# Mutating a minibinder against a probable Fe(2+)-trafficking protein

Target, a probable Fe(2+)-trafficking protein: MKKIYCMKLQKQLEGFDESPFPGPIGQKILKHISKKAWQMWLDRQVMLINEYQLNTFDPKAQTFLKEQMETFLFSKDQEPPPPPGYTETKKNK

Starting binder: SELEEKATRLYFLLLYFITQPKSIEEVEKELRKIFEDEEIVKKIIAILKKYPSRRQRRKLSKKLRNDVDANKEFFQELVEIVRSQ

Folding the sequences together gives this model.
Amino acid sequence: MKKIYCMKLQKQLEGFDESPFPGPIGQKILKHISKKAWQMWLDRQVMLINEYQLNTFDPKAQTFLKEQMETFLFSKDQEPPPPPGYTETKKNK
Amino acid sequence: SELEEKATRLYFLLLYFITQPKSIEEVEKELRKIFEDEEIVKKIIAILKKYPSRRQRRKLSKKLRNDVDANKEFFQELVEIVRSQ
Repeated sequence: MKKIYCMKLQKQLEGFDESPFPGPIGQKILKHISKKAWQMWLDRQVMLINEYQLNTFDPKAQTFLKEQMETFLFSKDQEPPPPPGYTETKKNK
Repeated sequence: SELEEKATRLYFLLLYFITQPKSIEEVEKELRKIFEDEEIVKKIIAILKKYPSRRQRRKLSKKLRNDVDANKEFFQELVEIVRSQ
């Protein structure tokens, strides 16, 4: 069981060993999103598809869902921790 | 990359397949817009034919909605067909 710091839920939780989504968004999810948070997105995705009657092979629907996924998982309202080693002036003192 | 973009389009097409009452023939039509390689399309369609009825697709959809590991495995297996080319 691999634990990661989940940006969405802001605690150590089980993450993925392989990305559940392709491309750069998938790499962010692999690194920062727990299985629990991904399950929450899957539930939200179903609700969005039904509410907006989305046809998910339509490019506009795909763009919409990708934007909703990023906002839901990585909203700036939930500030992520700073990257390791990014505090250059404060780190060694 | 173009390969990862095609993988993303496939992801959402597969999501369409498991959530909608559309036929495999309709999904195949959309697959051919993404992929020119007939062998890729044939391999994907062969897997989708394991779920030929609406009832089987709804059962799969329910499983994939409630089990994030099964969800990952299903989509990764199909997307890897694209990446192996």

All structures and binding outcomes here come from computation, and none is an experimental measurement.

## 1. Y11F and L64Q

In the starting binder, the first incumbent, Y11 on helix 1 rests against target F21 and P22, while L64 on helix 4 grazes target L42. With Y11F and L64Q, predicted binding is far weaker. The variant has no reliable pose, so contacts cannot show whether removing a hydroxyl or making a hydrophobic position polar matters more.

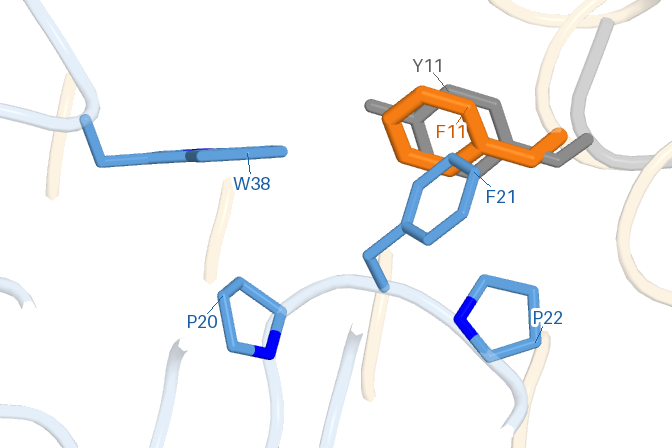
Y11F beside target P20, F21, P22 and W38, with the old side chain gray, the new one orange and the target blue. Each close-up shows one of several predicted models, with close polar atoms joined by dashes; a bond that most other predictions lack is treated as absent in the text.

## 2. Y16R and N66E

Binder Y16 lies against target F57 and hydrogen-bonds through its backbone to target T56; binder N66 skims target Q39. Y16R with N66E is predicted to be harmful. E66 keeps its slight contact, and R16 touches target N55 and F57 but lacks the backbone bond, a plausible source of the loss.

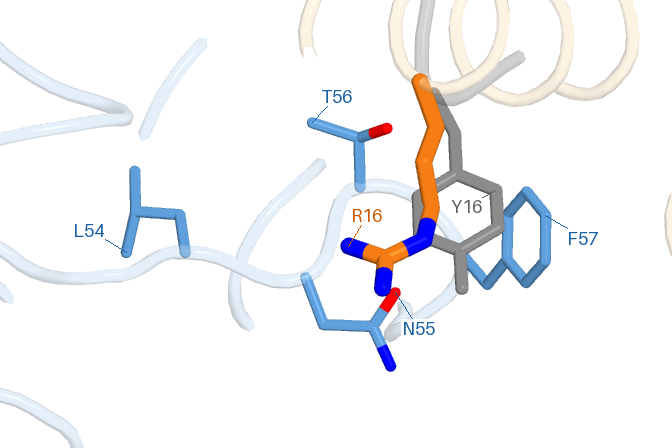
Y16R with target L54, N55, T56 and F57.

## 3. E30K and Q76N

E30, on binder helix 2, contacts target F57, and Q76, on helix 5, hydrogen-bonds to the backbone of target S19. The variant carrying E30K and Q76N is superior by the score and becomes the incumbent. Both contacts survive, and the shorter N76 adds a hydrogen bond to target E18. That bond may help, as may a positive lysine near an aromatic ring, but neither mutation is tested alone.

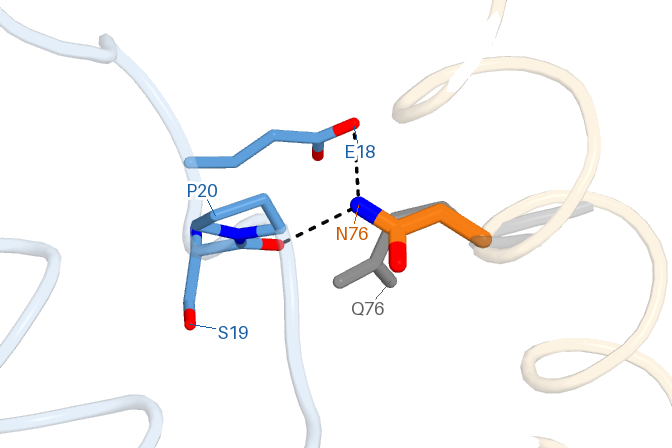
Q76N beside target E18, S19 and P20.

## 4. I24L, E39K and K72A

Binder I24 and E39 have no lasting target contacts, whereas K72 lies along target F16, E18 and P20 and forms salt bridges with target D17 and E18. I24L, E39K and K72A together are predicted to be harmless, with no gain, so the incumbent stays. A72 reaches only target P20, and binder N76 loses its bond to target E18. These polar contacts appear dispensable, unless the other mutations compensate.

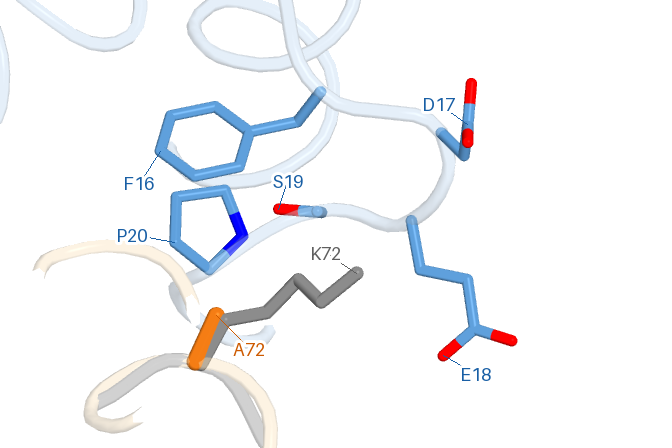
K72A against the target loop from F16 to P20.

## 5. E4D and F75W

Binder E4 touches target G23 and hydrogen-bonds to its backbone, while binder F75 makes no consistent target contact. Predicted binding is weaker with E4D and F75W. The shorter D4 loses the hydrogen bond, and W75 only brushes target P20. Binder N71 gains a bond to target W38, and binder N76 now touches target E18 without bonding to it. These shifts may reflect a bulky tryptophan disturbing helix 5.

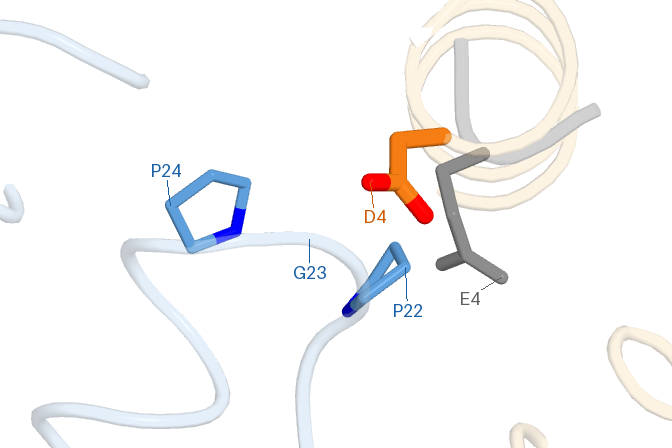
E4D near target P22, G23 and P24.

## 6. K72A and F75W

K72A removes the binder lysine that pairs with target D17 and E18, and F75W enlarges a ring with no steady contact. This variant is inferior by the score. A72 touches target F16 and P20, W75 grazes P20, and binder N76 loses its bond to target E18. Since variant 4 tolerates K72A, suspicion falls on the tryptophan shared with variant 5.

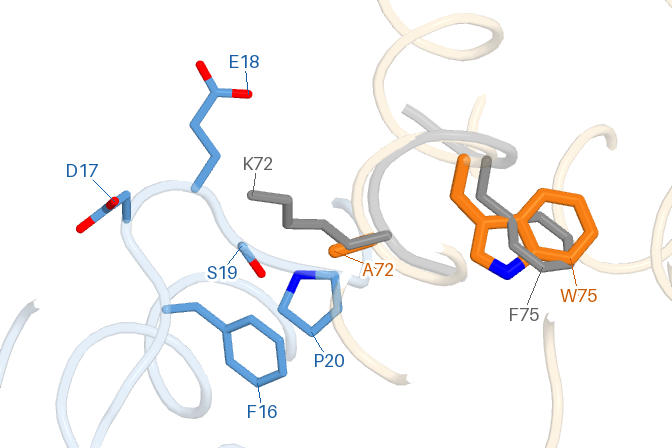
K72A and F75W beside the target loop from F16 to P20.

## 7. A7M and L15F

On binder helix 1, A7 meets target P22, and L15 nestles against target Q45, I49 and T56. The pair A7M and L15F is predicted to be very harmful. M7 still meets P22, but F15 loses I49 and scarcely reaches Q45 and T56; binder F12 also loses target K66. A flat, rigid ring probably fits poorly where leucine sits, though methionine may share the blame.

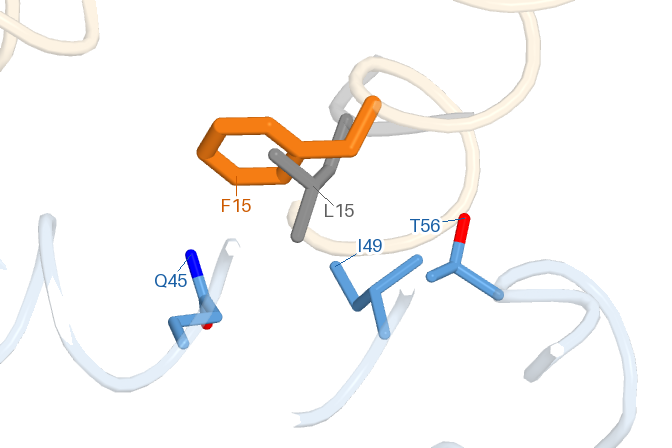
L15F among target Q45, I49 and T56.

## 8. F12L and Y16D

Binder F12 contacts target F21, T56, Q62, L65 and K66, and binder Y16 contacts target N55 and F57. Both hydrogen-bond to target T56 through their backbones. F12L and Y16D make predicted binding much weaker. L12 retains only Q62, D16 merely touches T56, and both bonds disappear. Binder T8 picks up target F21, but binder L15 loses target T56. Leucine seems too small to span the site that phenylalanine fills.

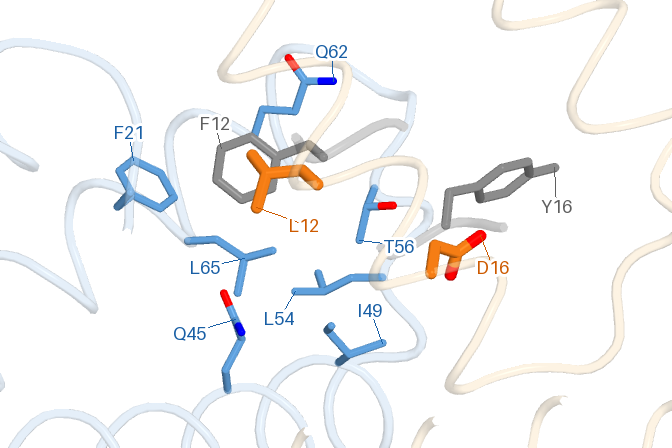
F12L and Y16D with target F21, Q45, I49, L54, T56, Q62 and L65.

## 9. Y11E, K30Q and R65I

Binder Y11 covers target F21 and P22, and K30 touches target F57. R65, on binder helix 4, contacts target V46 and makes a backbone hydrogen bond to target Q39. Combining Y11E, K30Q and R65I gives a variant far inferior by the score. No dependable pose emerges. A charged glutamate would suit the nonpolar F21 and P22 patch poorly, but the three effects cannot be separated.

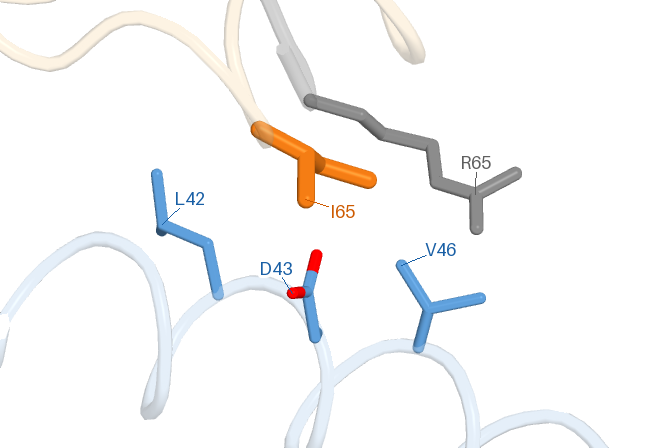
R65I, overlaid on the incumbent's pose, with target L42, D43 and V46.

## 10. L64F and N66D

Binder L64 and N66 sit at the rim of the interface, in light contact with target L42 and Q39 respectively. L64F with N66D is predicted to be harmful. Both new residues remain marginal, and binder N76 loses its bond to target E18. The contacts explain little, although variant 2 also places an acid at position 66 and has weaker predicted binding.

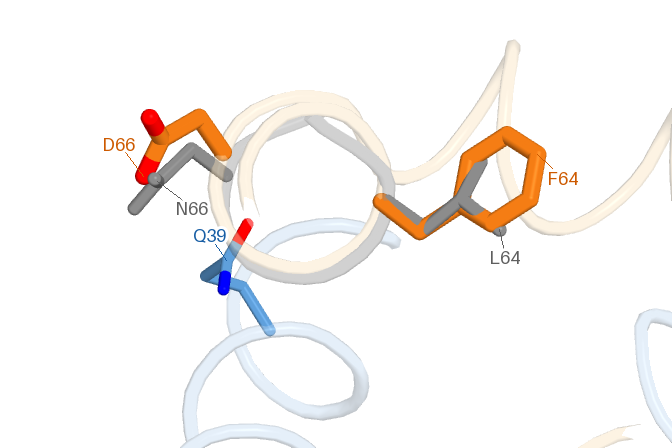
L64F and N66D near target Q39.

## 11. E4D, K33E and K72A

Binder E4 bonds to the backbone of target G23, K33 touches target F57, and K72 pairs with target D17 and E18. With E4D, K33E and K72A, predicted binding is about unchanged, and the incumbent stands. D4 touches target G23 and P24 without the bond, E33 leaves the interface, and A72 keeps target F16 and P20. Binder L15 loses target I49, and binder N76 its bond to target E18. Tolerance of E4D here further implicates F75W in variant 5.

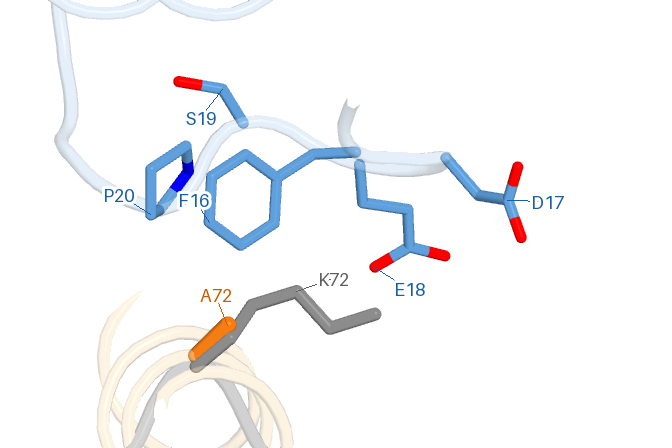
K72A alongside target F16, D17, E18, S19 and P20.

## 12. F12L and Q20Y

Binder F12 spans target F21, T56, Q62, L65 and K66, while Q20, farther along helix 1, just reaches target L54. By the score, F12L with Q20Y is greatly inferior. L12 keeps the backbone bond to T56 this time but otherwise contacts only Q62, and binder L15 loses target T56. Y20 gains target I49, while binder T8 and V79 gain target F21 and P22 respectively. Both F12L variants suffer badly, suggesting that the ring itself matters.

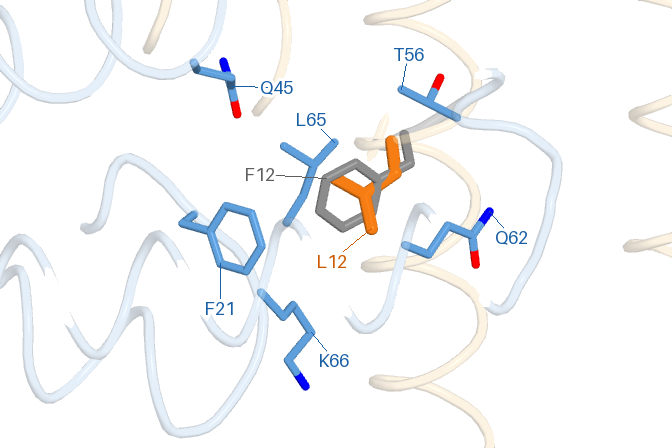
F12L among target F21, Q45, T56, Q62, L65 and K66.

## 13. Y16G, K33I and K49R

Binder Y16 touches target N55 and F57 and bonds through its backbone to target T56. Binder K33 also touches F57, while K49 has no stable target contact. Y16G, K33I and K49R are jointly predicted to be helpful, and this variant becomes the incumbent.

G16 preserves the backbone bond, unlike arginine or aspartate, while I33 and R49 make no steady contacts. Binder Q20 gains a hydrogen bond to the backbone of target L54, and binder K22 meets target F57, although binder F12 no longer packs against target T56. Removing the tyrosine may let this target loop settle against neighboring binder residues, but the credit belongs to the three mutations together.

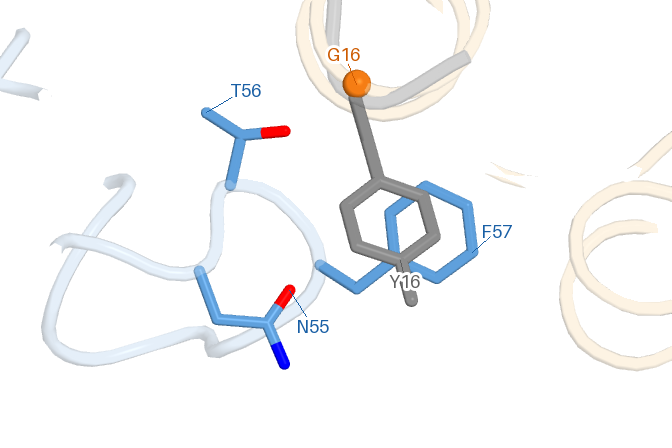
Y16G beside target N55, T56 and F57.

## 14. V68P, K72A and N76R

On binder helix 5, V68 sits among target F16, K35, W38 and Q39, K72 pairs with target D17 and E18, and N76 bonds to the backbone of target S19. Predicted binding is far weaker after V68P, K72A and N76R. P68 loses W38, A72 loses its salt bridges, and R76 trades the S19 bond for a salt bridge with E18. Binder N71 gains a bond to target W38, but binder E4 loses its bond to target G23, and binder L15 loses target I49. Proline, which restricts the backbone and lacks an amide hydrogen, is a reasonable suspect.

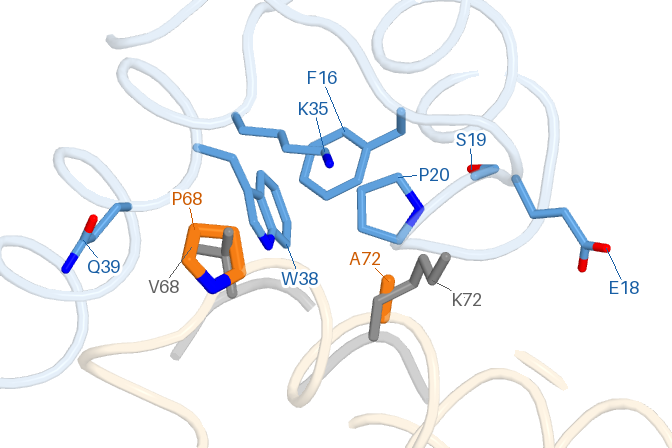
K72A and V68P with target F16, E18, S19, P20, K35, W38 and Q39.

## 15. A7L and K72V

Binder A7 touches target P22, and binder K72 runs along the acidic target loop containing D17 and E18. A7L and K72V are predicted to be harmless but no improvement, leaving the incumbent in place. L7 keeps P22, and V72 touches target F16 and P20. Binder Q20 gains packing and a hydrogen bond with target T56, while binder L15 and D69 lose packing with target I49 and K35 respectively. Again, the lysine's salt bridges look optional.

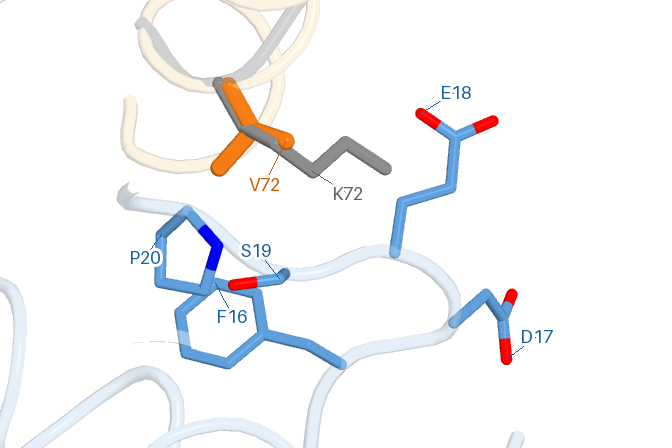
K72V against the target loop from F16 to P20.

## 16. E4Y, L15N and D69Q

Binder E4 bonds to target G23, L15 contacts target Q45, I49 and T56, and D69 forms a salt bridge with target K35. The set E4Y, L15N and D69Q is predicted to be severely harmful. Y4 touches target G23 and P24 without bonding, N15 retains only Q45, and Q69 just grazes target F16, D17 and K35. Binder R9 gains a bond to target Q62. Losing both hydrophobic packing and a charge pair probably outweighs that gain.

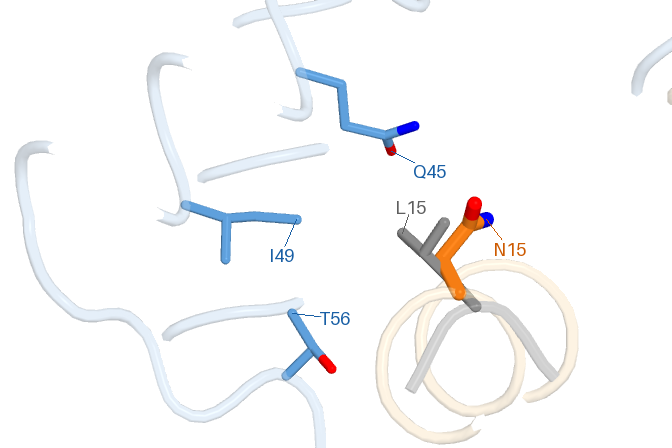
L15N with target Q45, I49 and T56.

## 17. Y11F, L15I and E26Q

Binder Y11 rests on target F21 and P22, L15 on target Q45, I49 and T56, and E26 lightly on target F57. Y11F, L15I and E26Q yield a variant inferior by the score. F11 and Q26 preserve their contacts, but I15 keeps only T56, while binder Q20 picks up target I49 and a bond to T56. Isoleucine branches closer to the backbone than leucine, so shape may matter here as well as hydrophobicity.

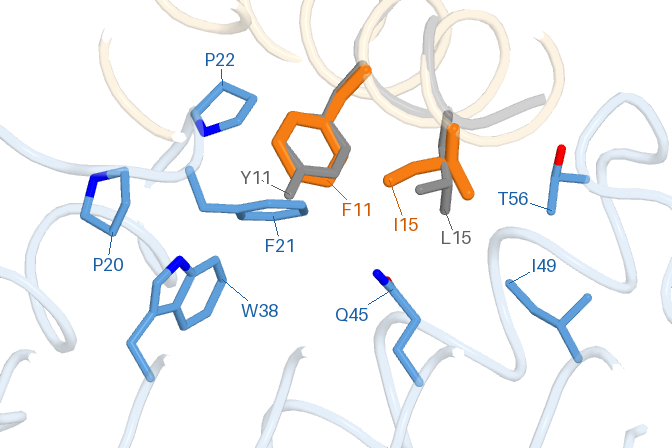
Y11F and L15I with target P20, F21, P22, W38, Q45, I49 and T56.

## 18. R9I, Y11F and K22F

Binder R9 skims target Q62, Y11 covers target F21 and P22, and the loop residue K22 touches target F57. With R9I, Y11F and K22F, predicted binding is weaker. All three replacements keep the same partners, so contacts do not explain the result. Every Y11F variant falls short, hinting at a role for the hydroxyl, though the mutation never appears alone.

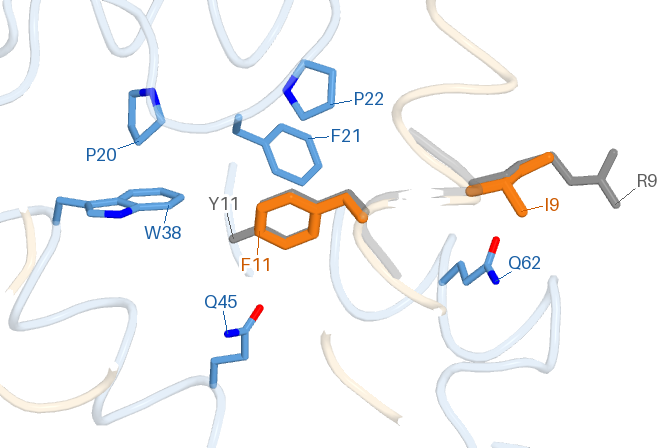
Y11F and R9I with target P20, F21, P22, W38, Q45 and Q62.

## 19. A7F and E26I

Binder A7 contacts target P22, and binder E26 brushes target F57. A7F with E26I is predicted to be harmful. F7 keeps P22 and I26 sits more firmly on F57, but binder E4 loses its bond to target G23, and binder L15 loses target I49 and T56. The large ring may displace helix 1 in a way that leucine at position 7 largely avoids.

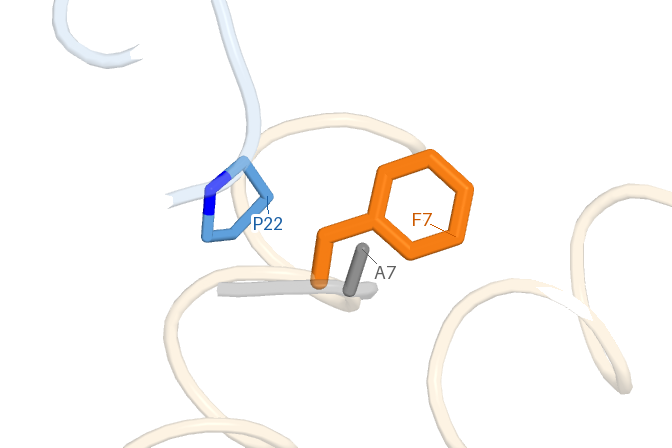
A7F beside target P22.

## The final design

Variant 13 is the best overall, carrying E30K and Q76N from variant 3 plus Y16G, K33I and K49R. Its predicted binding is far stronger than the starting binder's, and its interface is modelled with confidence.

Final binder: SELEEKATRLYFLLLGFITQPKSIEEVEKKLRIIFEDEEIVKKIIAILRKYPSRRQRRKLSKKLRNDVDANKEFFNELVEIVRSQ

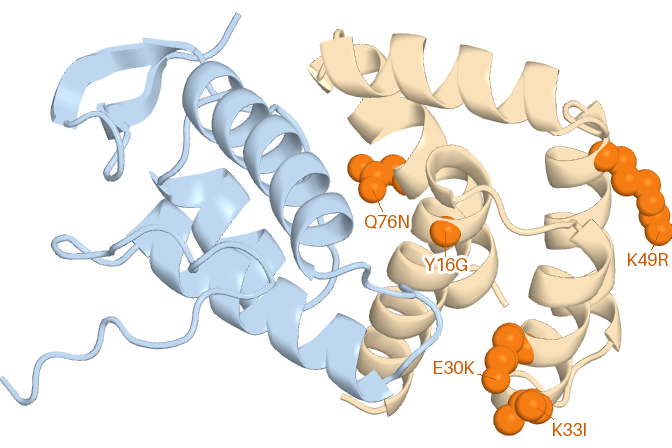
The final complex, with the target pale blue, the binder pale orange and side chains that differ from the start as orange spheres.

## What this target wants from a binder

The predictions favor a closely fitted helix 1: tyrosine at binder position 11 over target F21 and P22, phenylalanine at 12 against target F21, Q62 and L65, and leucine at 15 against target Q45, I49 and T56. Glycine at 16 keeps a backbone bond to target T56, while binder L13, K22 and K30 contact target F57.

On helix 5, they favor valine at 68 against target F16 and W38, aspartate at 69 opposite target K35, and asparagine at 76 bonding to target S19. Binder R65 adds a salt bridge to target D43. Position 72 is more forgiving, accepting alanine or valine in some combinations, and position 7 accepts alanine or leucine.

The predictions argue against shrinking binder F12, replacing Y11 or L15, and introducing phenylalanine at 7, acids at 66, proline at 68 or tryptophan at 75. Because every variant combines mutations, these preferences remain inferences, firmest where they recur, as at positions 12 and 15.